Designing an antibody against Hfq

The target is the bacterial RNA chaperone Hfq: MVKTKINIQDQYLNNVRREKAQVSVRLVSGVDLEGSLKAFDNFCVVLKSGDTYHLLYKHAIESVRPFTPLKKFEAIYENF

The starting antibody Fv, numbered sequentially along each chain (H: heavy, L: light; target residues take no prefix): VH: QVQLQESGPGLVAPSQSLSITCTVSGFSVSYKSVNWVRQPPGKGLEWLGMIFVNGDAAYNSALKSRLSISKDNSKSQVFLKMNSLHTDDTARYYCARIEQPGRAYWGQGTTLTVSS VL: DIVLTQSPASLSASVGETVTITCRASGNIDKYLAWYQQKQGKSPQLLVYYASKLEDGVPSRFSGSGSGTQYSLKINSLQPDDFGSYYCQHTYYPPWTFGGGTKLEIK

The two are predicted to dock like this:
């Protein structure tokens, strides 16, 4: 099995976006937001919740949890 | 103050369709998902489904062919529709905001009786 | 679908006793397990979430534990107000199924 360099954060967030998964985002403040991931970079995530696009700084995010399994991410993870 | 309130027909004949409305206040269904749960008399809780903020829904696998959940964000309403009713569908129907992990808010429920 | 097997189905206990209710999941739910109390004729009320975190306003005599597929709710020093039904629910991936319930009767 050939190991590839995997940025787990990028893989996870890309699969959340690509699969159009609905997610729950827990902020370190204790606030929970629900929506879909629209974009991200090294520092930020854009979450659409209702008609509002939230710019969230990654340092304020405790976790991102999809409501459904990320099929492609799980397939990559299982190849390890 | 988060509140959810169910309203429905009360009594429906077998083979007909059910429509129950959940009216919410203190939050927006544009930002939070809503769940439907039922409880037959003297029995346990049964999860029916949920509607996500984008309008997609997930359903109880056994009831999926008969269920439809939709919403109207501007009216703060979530709708449960169930087709081809049986007497076994007699139950108290709840809408609830269930977060993961965390808080849960339930309506008082509305009773549906399916009887000829 | 994850099936939650809750036991016991019914339980009789005296005020002041300690009781434990268990909830076994058919697959890993990663601590996404909630416990509810339901009084006759009332809506369910959240007691515990994320397996072990107490909801605000819930007395500390309630505690939850577990991981993976095995979870428990413990009620220390049972009070008259604690009788009713108890349900576990997972909030892992939908369907968000409930356990079959435990009816707690106080002698």
């Amino acid at each position: 099995m050939v190991k590839t360099k995997i940025n787990i954060q990028d893989q996870y967030l890309n699969n959340v976006r690509r699969e159009k998964a609905q997610v729950s985002v827990r902020l370190v403040s204790g606030v929970d937001l629900e929506g879909s991931l629209k974009a991200f970079d090294n520092f930020c995530v854009v979450l659409k919740s209702g008609d509002t696009y939230h710019l969230l700084y990654k340092h304020a995010i405790e976790s991102v949890r999809p409501f459904t399994p990320l099929k492609k991410f799980e397939a990559i993870y299982e190849n390890f | 103050q988060v509140q959810l309130q169910e309203s429905g027909p009360g009594l429906v004949a077998p083979s007909q369709s059910l429509s129950i409305t959940c009216t919410v206040s203190g939050f927006s269904v544009s930002y939070k998902s809503v769940n439907w749960v039922r409880q037959p008399p003297g029995k346990g809780l049964e999860w029916l489904g949920m509607i996500f903020v984008n309008g997609d829904a997930a359903y109880n696998s056994a009831l999926k062919s008969r269920l439809s959940i939709s919403k109207d964000n501007s009216k703060s309403q979530v709708f449960l529709k169930m087709n081809s009713l049986h007497t076994d569908d007699t139950a108290r129907y709840y809408c609830a905001r269930i977060e993961q992990p965390g808080r849960a808010y339930w309506g008082q429920g509305t009773t549906l009786t399916v009887s000829s | 679908d994850i099936v939650l097997t809750q036991s016991p189905a019914s339980l009789s206990a005296s005020v002041g006793e300690t009781v434990t209710i268990t909830c076994r999941a058919s697959g890993n739910i990663d601590k996404y397990l909630a416990w509810y109390q339901q009084k006759q004729g009332k809506s369910p009320q959240l007691l515990v979430y994320y397996a072990s975190k107490l909801e605000d306003g819930v007395p500390s005599r309630f505690s939850g534990s577990g991981s993976g597929t095995q979870y428990s709710l413990k009620i220390n020093s049972l009070q008259p107000d604690d009788f009713g039904s108890y349900y576990c629910q997972h909030t892992y991936y939908p369907p968000w199924t409930f356990g079959g319930g435990t009816k707690l009767e106080i002698k």

All structures and binding outcomes here are computer predictions, not measurements.

Is binding to the target worse or better with H:N54H? Prediction: worse. In CDR-H2, H:N54 rests against Q22 in a target loop. The histidine variant cannot be placed reliably, so the contacts offer no explanation, and the starting design stays.

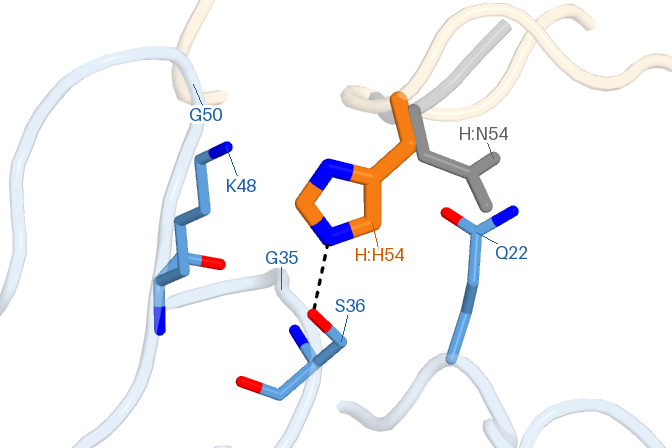
H:N54H near Q22 and G35, with the old side chain gray, the new one orange and target residues blue. Each close-up shows one of several predicted models, with close polar atoms joined by dashes; a bond that most other predictions lack is treated as absent in the text.

Is it correct to say that H:F52D/H:N54I outperforms the starting design? Prediction: no, it underperforms badly. H:F52, also in CDR-H2, lies against Q22 and F67, and the variant has no dependable pose. Putting a charge beside the F67 ring may be costly, but either mutation could be responsible.

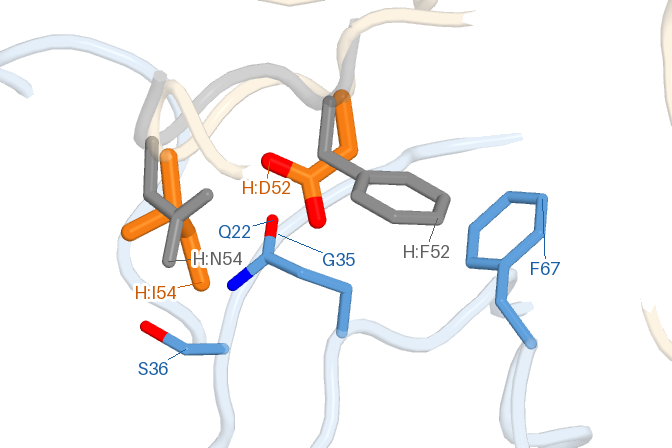
H:F52D/H:N54I laid onto the earlier design's pose, with Q22 and F67.

Suppose someone swaps in H:F52P. Would that be an upgrade for binding? Prediction: no, a downgrade. The pose is again uncertain. Proline removes the aromatic surface that meets Q22 and F67 and also constrains the backbone, either of which could hurt.

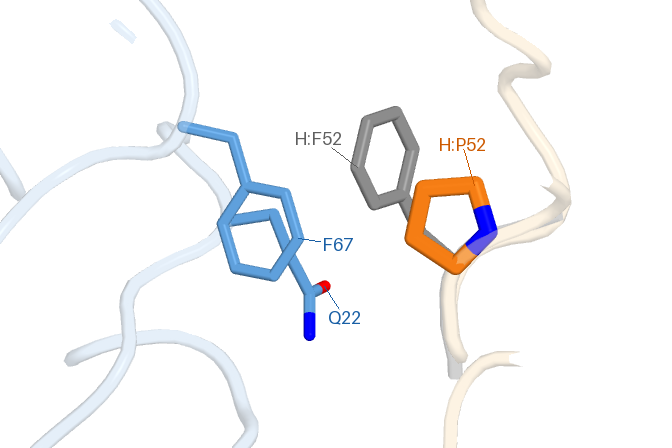
H:F52P beside Q22 and F67.

Does binding get worse or better with H:Q100R/L:W96Y? Prediction: better. In CDR-H3, H:Q100 hydrogen-bonds to S24 and R65 and lies against R65 and F67. Arginine keeps that packing and bonds to the backbone of R65 and P66, which may offset its nearness to the positive R65 side chain. In CDR-L3, L:Y96 only grazes F67, where tryptophan packed against it, while H:K32 gains a salt bridge with D32. The credit cannot be divided, and both mutations enter the best design so far.

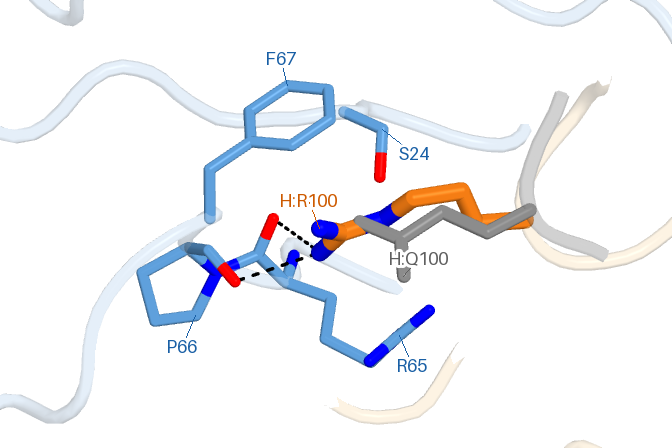
H:Q100R with S24, R65, P66 and F67.

Would it be correct to say that H:E99N beats the best design so far? Prediction: no, it falls far behind. H:E99 in CDR-H3 sits against the equally negative D32, so removing its charge looks attractive. Yet no reliable pose emerges with asparagine. The contacts do not explain this; perhaps the glutamate supports the loop's shape.

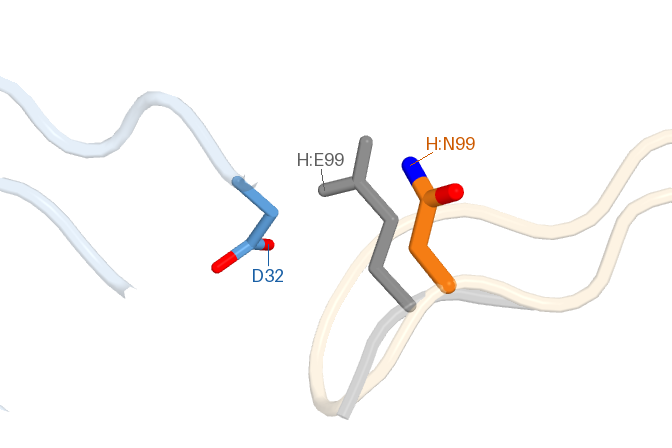
H:E99N near D32.

If H:R100F is swapped in, is that an upgrade? Prediction: no, a downgrade. The variant's placement is uncertain. Phenylalanine offers a surface for packing, but its side chain cannot make arginine's hydrogen bonds to the backbone of R65 and P66, a plausible reason for the loss.

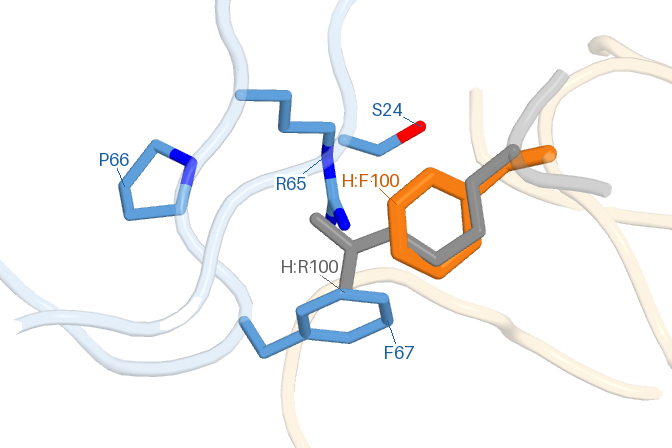
H:R100F with S24, R65, P66 and F67.

Is binding worse or better with H:S52 in place of phenylalanine, the mutation H:F52S? Prediction: worse. Serine gives up the packing on F67 and only brushes Q22, and H:R100 stops packing against R65. Together with the proline result, this suggests that the position needs a large nonpolar side chain to cover F67.

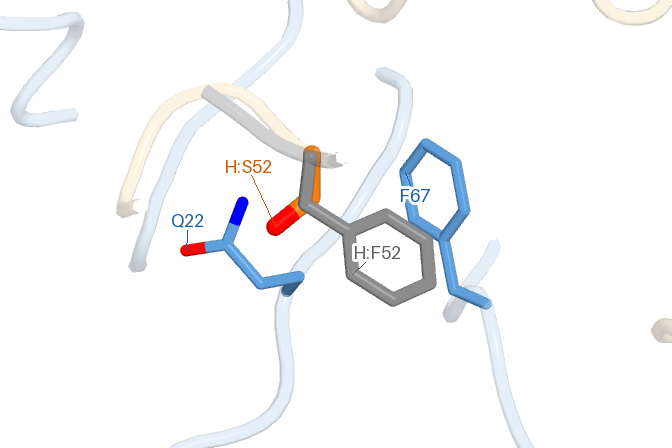
H:F52S beside Q22 and F67.

Is it correct that H:P101D outperforms the best design so far? Prediction: correct, it does. This CDR-H3 proline reaches R26, on a target strand, only through a backbone hydrogen bond. Aspartate forms a salt bridge with R26, and H:R100 gains packing and a hydrogen bond at S24. These gains seem to outweigh the lost H:K32 salt bridge and the closeness of H:D101 to D32 and of H:E99 to E34. The mutation is kept.

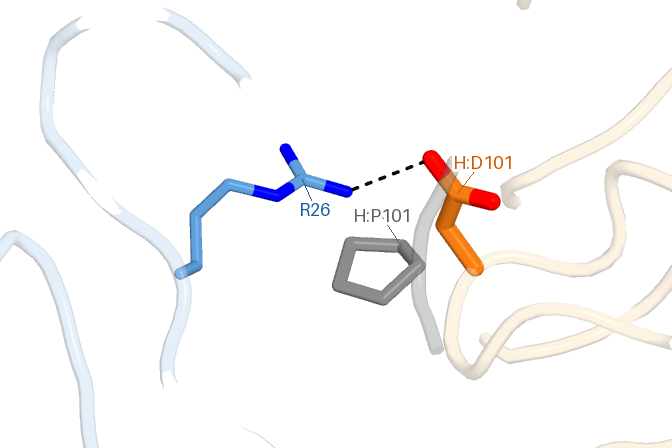
H:P101D beside R26.

Suppose L:P94L is introduced. Is that an upgrade for binding? Prediction: yes, an upgrade. Both residues at this CDR-L3 position pack against F67, but leucine adds a backbone-to-backbone hydrogen bond with it. Proline lacks the amide hydrogen needed to donate such a bond, which probably explains the gain. H:N54 loses its packing on Q22, L:Y93 its packing on F67, and H:R103 a salt bridge with D32. The mutation joins the best design so far.

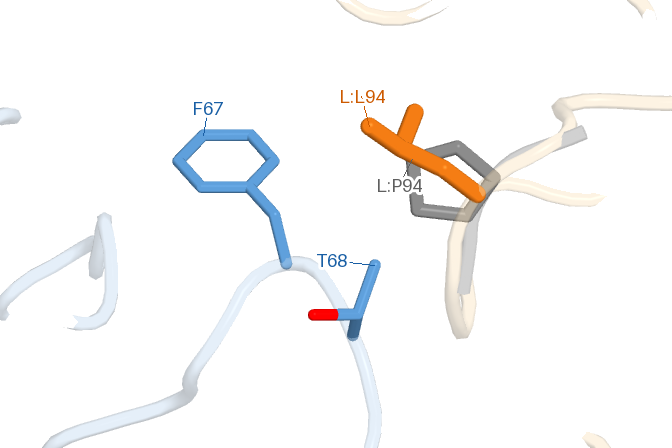
L:P94L with F67 and T68.

Does H:Y31N make binding worse or better? Prediction: neither; it is about unchanged. In CDR-H1, the tyrosine rests on S49 and T52 and hydrogen-bonds to T52, whereas asparagine only skims E34 and S49. The tyrosine's contacts apparently add little, but with nothing gained, it stays.

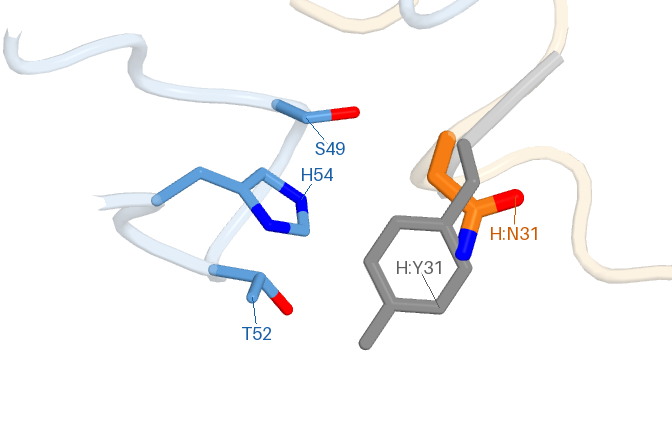
H:Y31N near S49 and T52.

Is it fair to say that H:N54D/L:L94I outperforms the best design so far? Prediction: no, performance is on par. H:D54 turns a faint contact with Q22 into a hydrogen bond. L:I94 keeps the backbone bond and packing at F67 and also reaches T68, consistent with the backbone mattering more than the exact aliphatic shape. The two effects could also cancel, and neither mutation is kept.

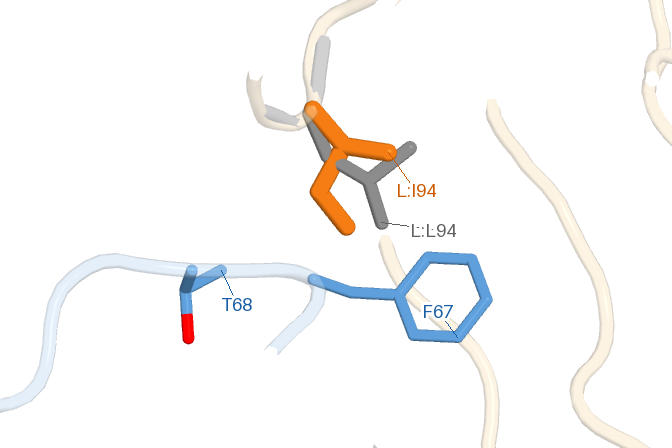
L:L94I with F67 and T68.

Would swapping in H:R100F/H:R103Y be an upgrade? Prediction: no, a downgrade. H:F100 packs against S24 and R65 but loses the F67 contact and all of arginine's hydrogen bonds. Further along CDR-H3, H:Y103 removes a positive charge near R26 but finds no lasting contact. Since H:R100F also fared worse alone, it is the likelier cause.

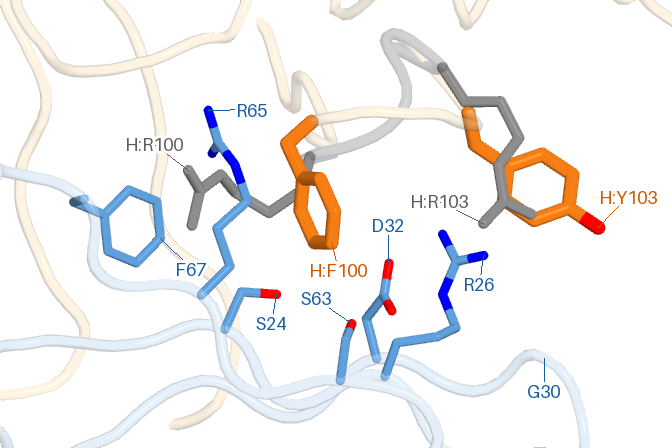
H:R100F/H:R103Y with S24, R26, D32, R65 and F67.

Is binding worse or better with H:R100W? Prediction: much worse. Tryptophan lies against S24, R26 and R65 and hydrogen-bonds to D32, but it gives up F67 and the bonds to S24 and the backbone of R65 and P66. A new hydrogen bond elsewhere seems a poor substitute for that network.

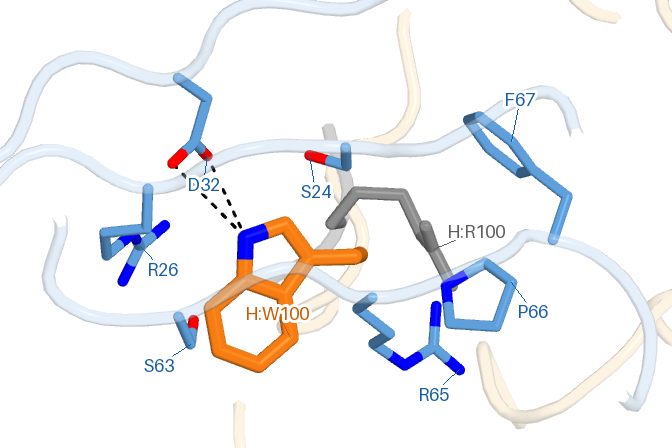
H:R100W with S24, R26, D32, R65, P66 and F67.

Is it correct to say that H:S33Y/L:Y93H beats the best design so far? Prediction: no, it trails by a wide margin. H:S33 in CDR-H1 hydrogen-bonds to E34 through both backbone and side chain. Tyrosine replaces those bonds with packing on E34 and F67, and neighboring H:Y31 and H:K32 lose their bonds to T52 and the D32 backbone. In CDR-L3, L:H93 keeps T68 and P69 but loses P66. The bulky tyrosine may displace CDR-H1, though this step cannot isolate its effect.

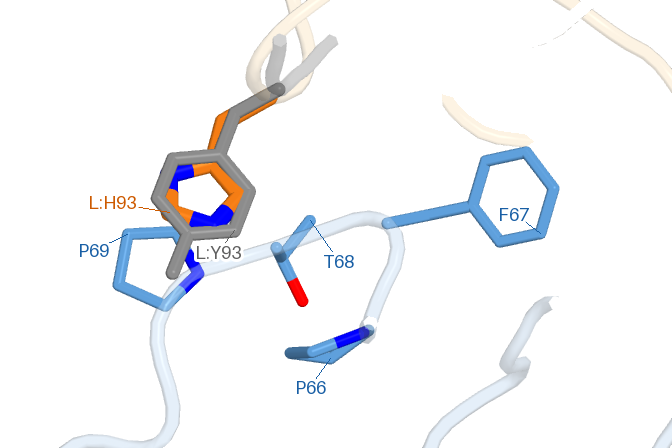
L:Y93H with P66, F67, T68 and P69.

Suppose someone tries H:V53H. Would binding be upgraded? Prediction: no, more of a wash. This CDR-H2 valine packs against E34, S49 and G50. Histidine packs against G35 and S49 and hydrogen-bonds to Q22, S36 and the G50 backbone, while H:N54 gains a bond to Q22 and H:R103 a salt bridge with D32. The new polar contacts may only repay the cost of shedding water. Valine stays.

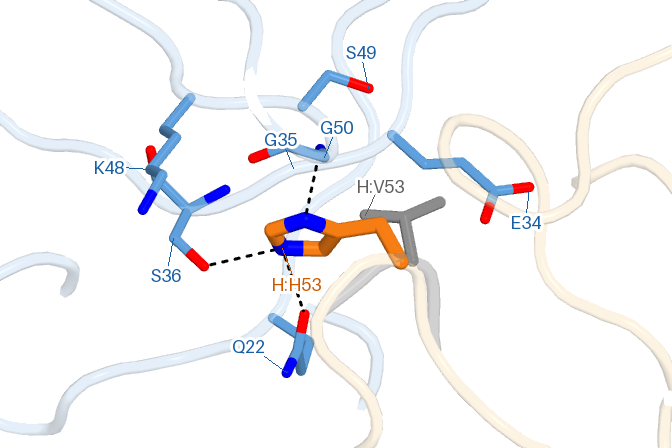
H:V53H with Q22, E34, G35, S36, S49 and G50.

Does binding turn out worse or better with H:S33H/L:Y32A? Prediction: far worse. H:H33 still hydrogen-bonds to E34 and adds packing on E34 and F67, but the backbone bond to E34 disappears, as do the H:K32 bond to D32 and the H:V53 packing on E34. In CDR-L1, alanine removes the ring that lay against R65. Both mutations give up contacts, so either may contribute.

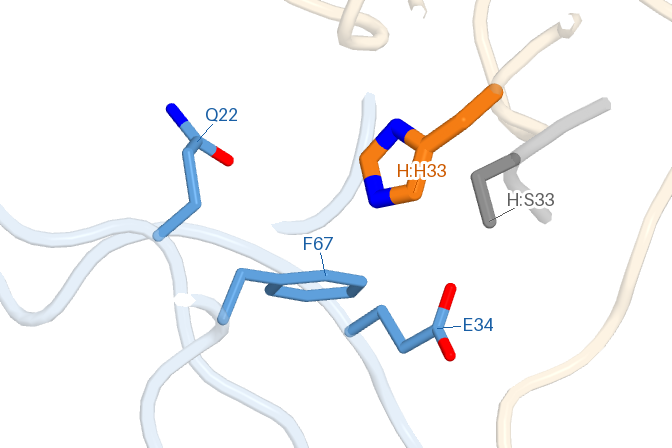
H:S33H with Q22, E34 and F67.

Is it true that H:S33H/H:R100I outperforms the best design so far? Prediction: no, it underperforms heavily. H:H33 again lacks the backbone bond to E34, and H:Y31 and H:K32 lose their hydrogen bonds. H:I100 packs against S24, D32 and E34, abandoning R65, P66 and F67. New contacts from L:Y50 to R26 and from L:Y92 to R65 apparently cannot make up for disturbing two sites at once.

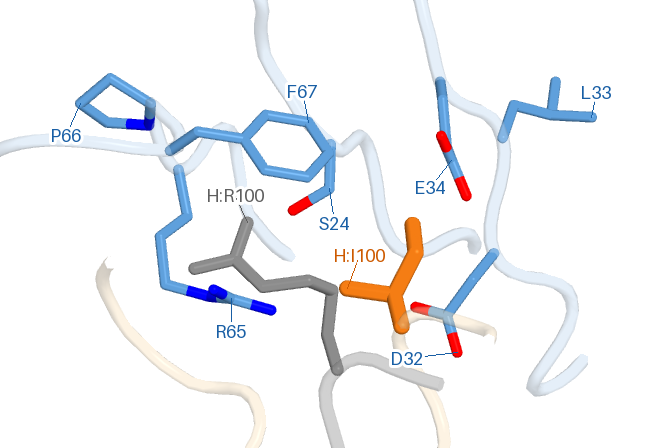
H:R100I with S24, D32, E34, R65, P66 and F67.

If someone swaps in H:Y31L, is that an upgrade? Prediction: no, roughly a wash. Leucine makes only glancing contact with E34, S49 and T52 and cannot hydrogen-bond to T52 as tyrosine does, while H:R103 regains its salt bridge with D32. As with asparagine, the position appears tolerant, and tyrosine is retained.

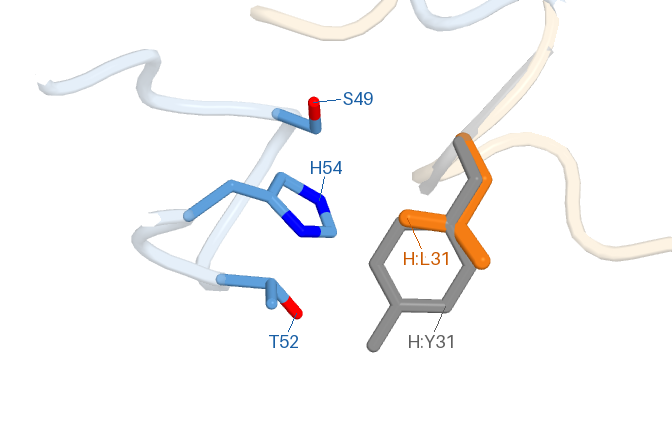
H:Y31L near S49 and T52.

The best design overall carries H:Q100R/H:P101D/L:P94L/L:W96Y. It is predicted to bind far better than the starting design, with a confidently modelled interface.

Its sequence is: VH: QVQLQESGPGLVAPSQSLSITCTVSGFSVSYKSVNWVRQPPGKGLEWLGMIFVNGDAAYNSALKSRLSISKDNSKSQVFLKMNSLHTDDTARYYCARIERDGRAYWGQGTTLTVSS VL: DIVLTQSPASLSASVGETVTITCRASGNIDKYLAWYQQKQGKSPQLLVYYASKLEDGVPSRFSGSGSGTQYSLKINSLQPDDFGSYYCQHTYYLPYTFGGGTKLEIK

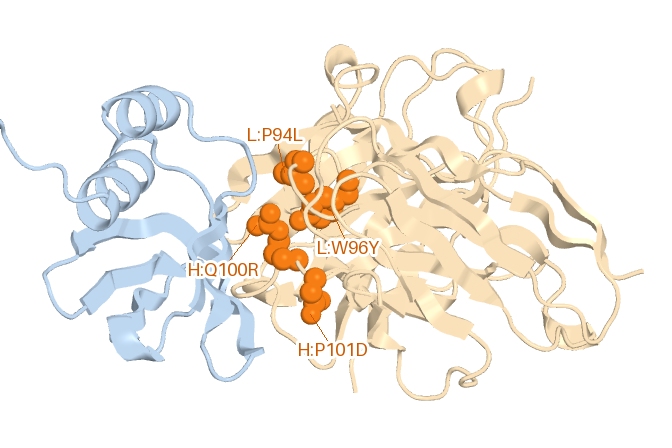
The final complex, with the target pale blue, the binder pale orange and the side chains that differ from the start as orange spheres.

The predictions favor a binder that grips the target from R65 to P69 through both backbone bonds and packing. They favor arginine at H:100, bonding to S24 and the backbone of R65 and P66, and an aliphatic residue with a free backbone amide at L:94, bonding to F67. Around these, the aromatic H:F52 and nonpolar H:M50 cover F67, L:Y32 lies against R65, and L:Y93 rests on P66, T68 and P69. On the neighboring strands, the predictions favor aspartate at H:101 to pair with R26, and probably a small serine at H:33 to bond with E34, although its replacements were only tried alongside other mutations.

H:31 and H:53 accept the alternatives tried without predicted benefit. The changes to avoid are aromatic or aliphatic replacements for H:R100, loss of the ring at H:52, histidine at H:54, asparagine at H:99 and, probably, bulk at H:33. Nearby like charges are not automatically faults here, and additional contacts alone do not ensure better predicted binding.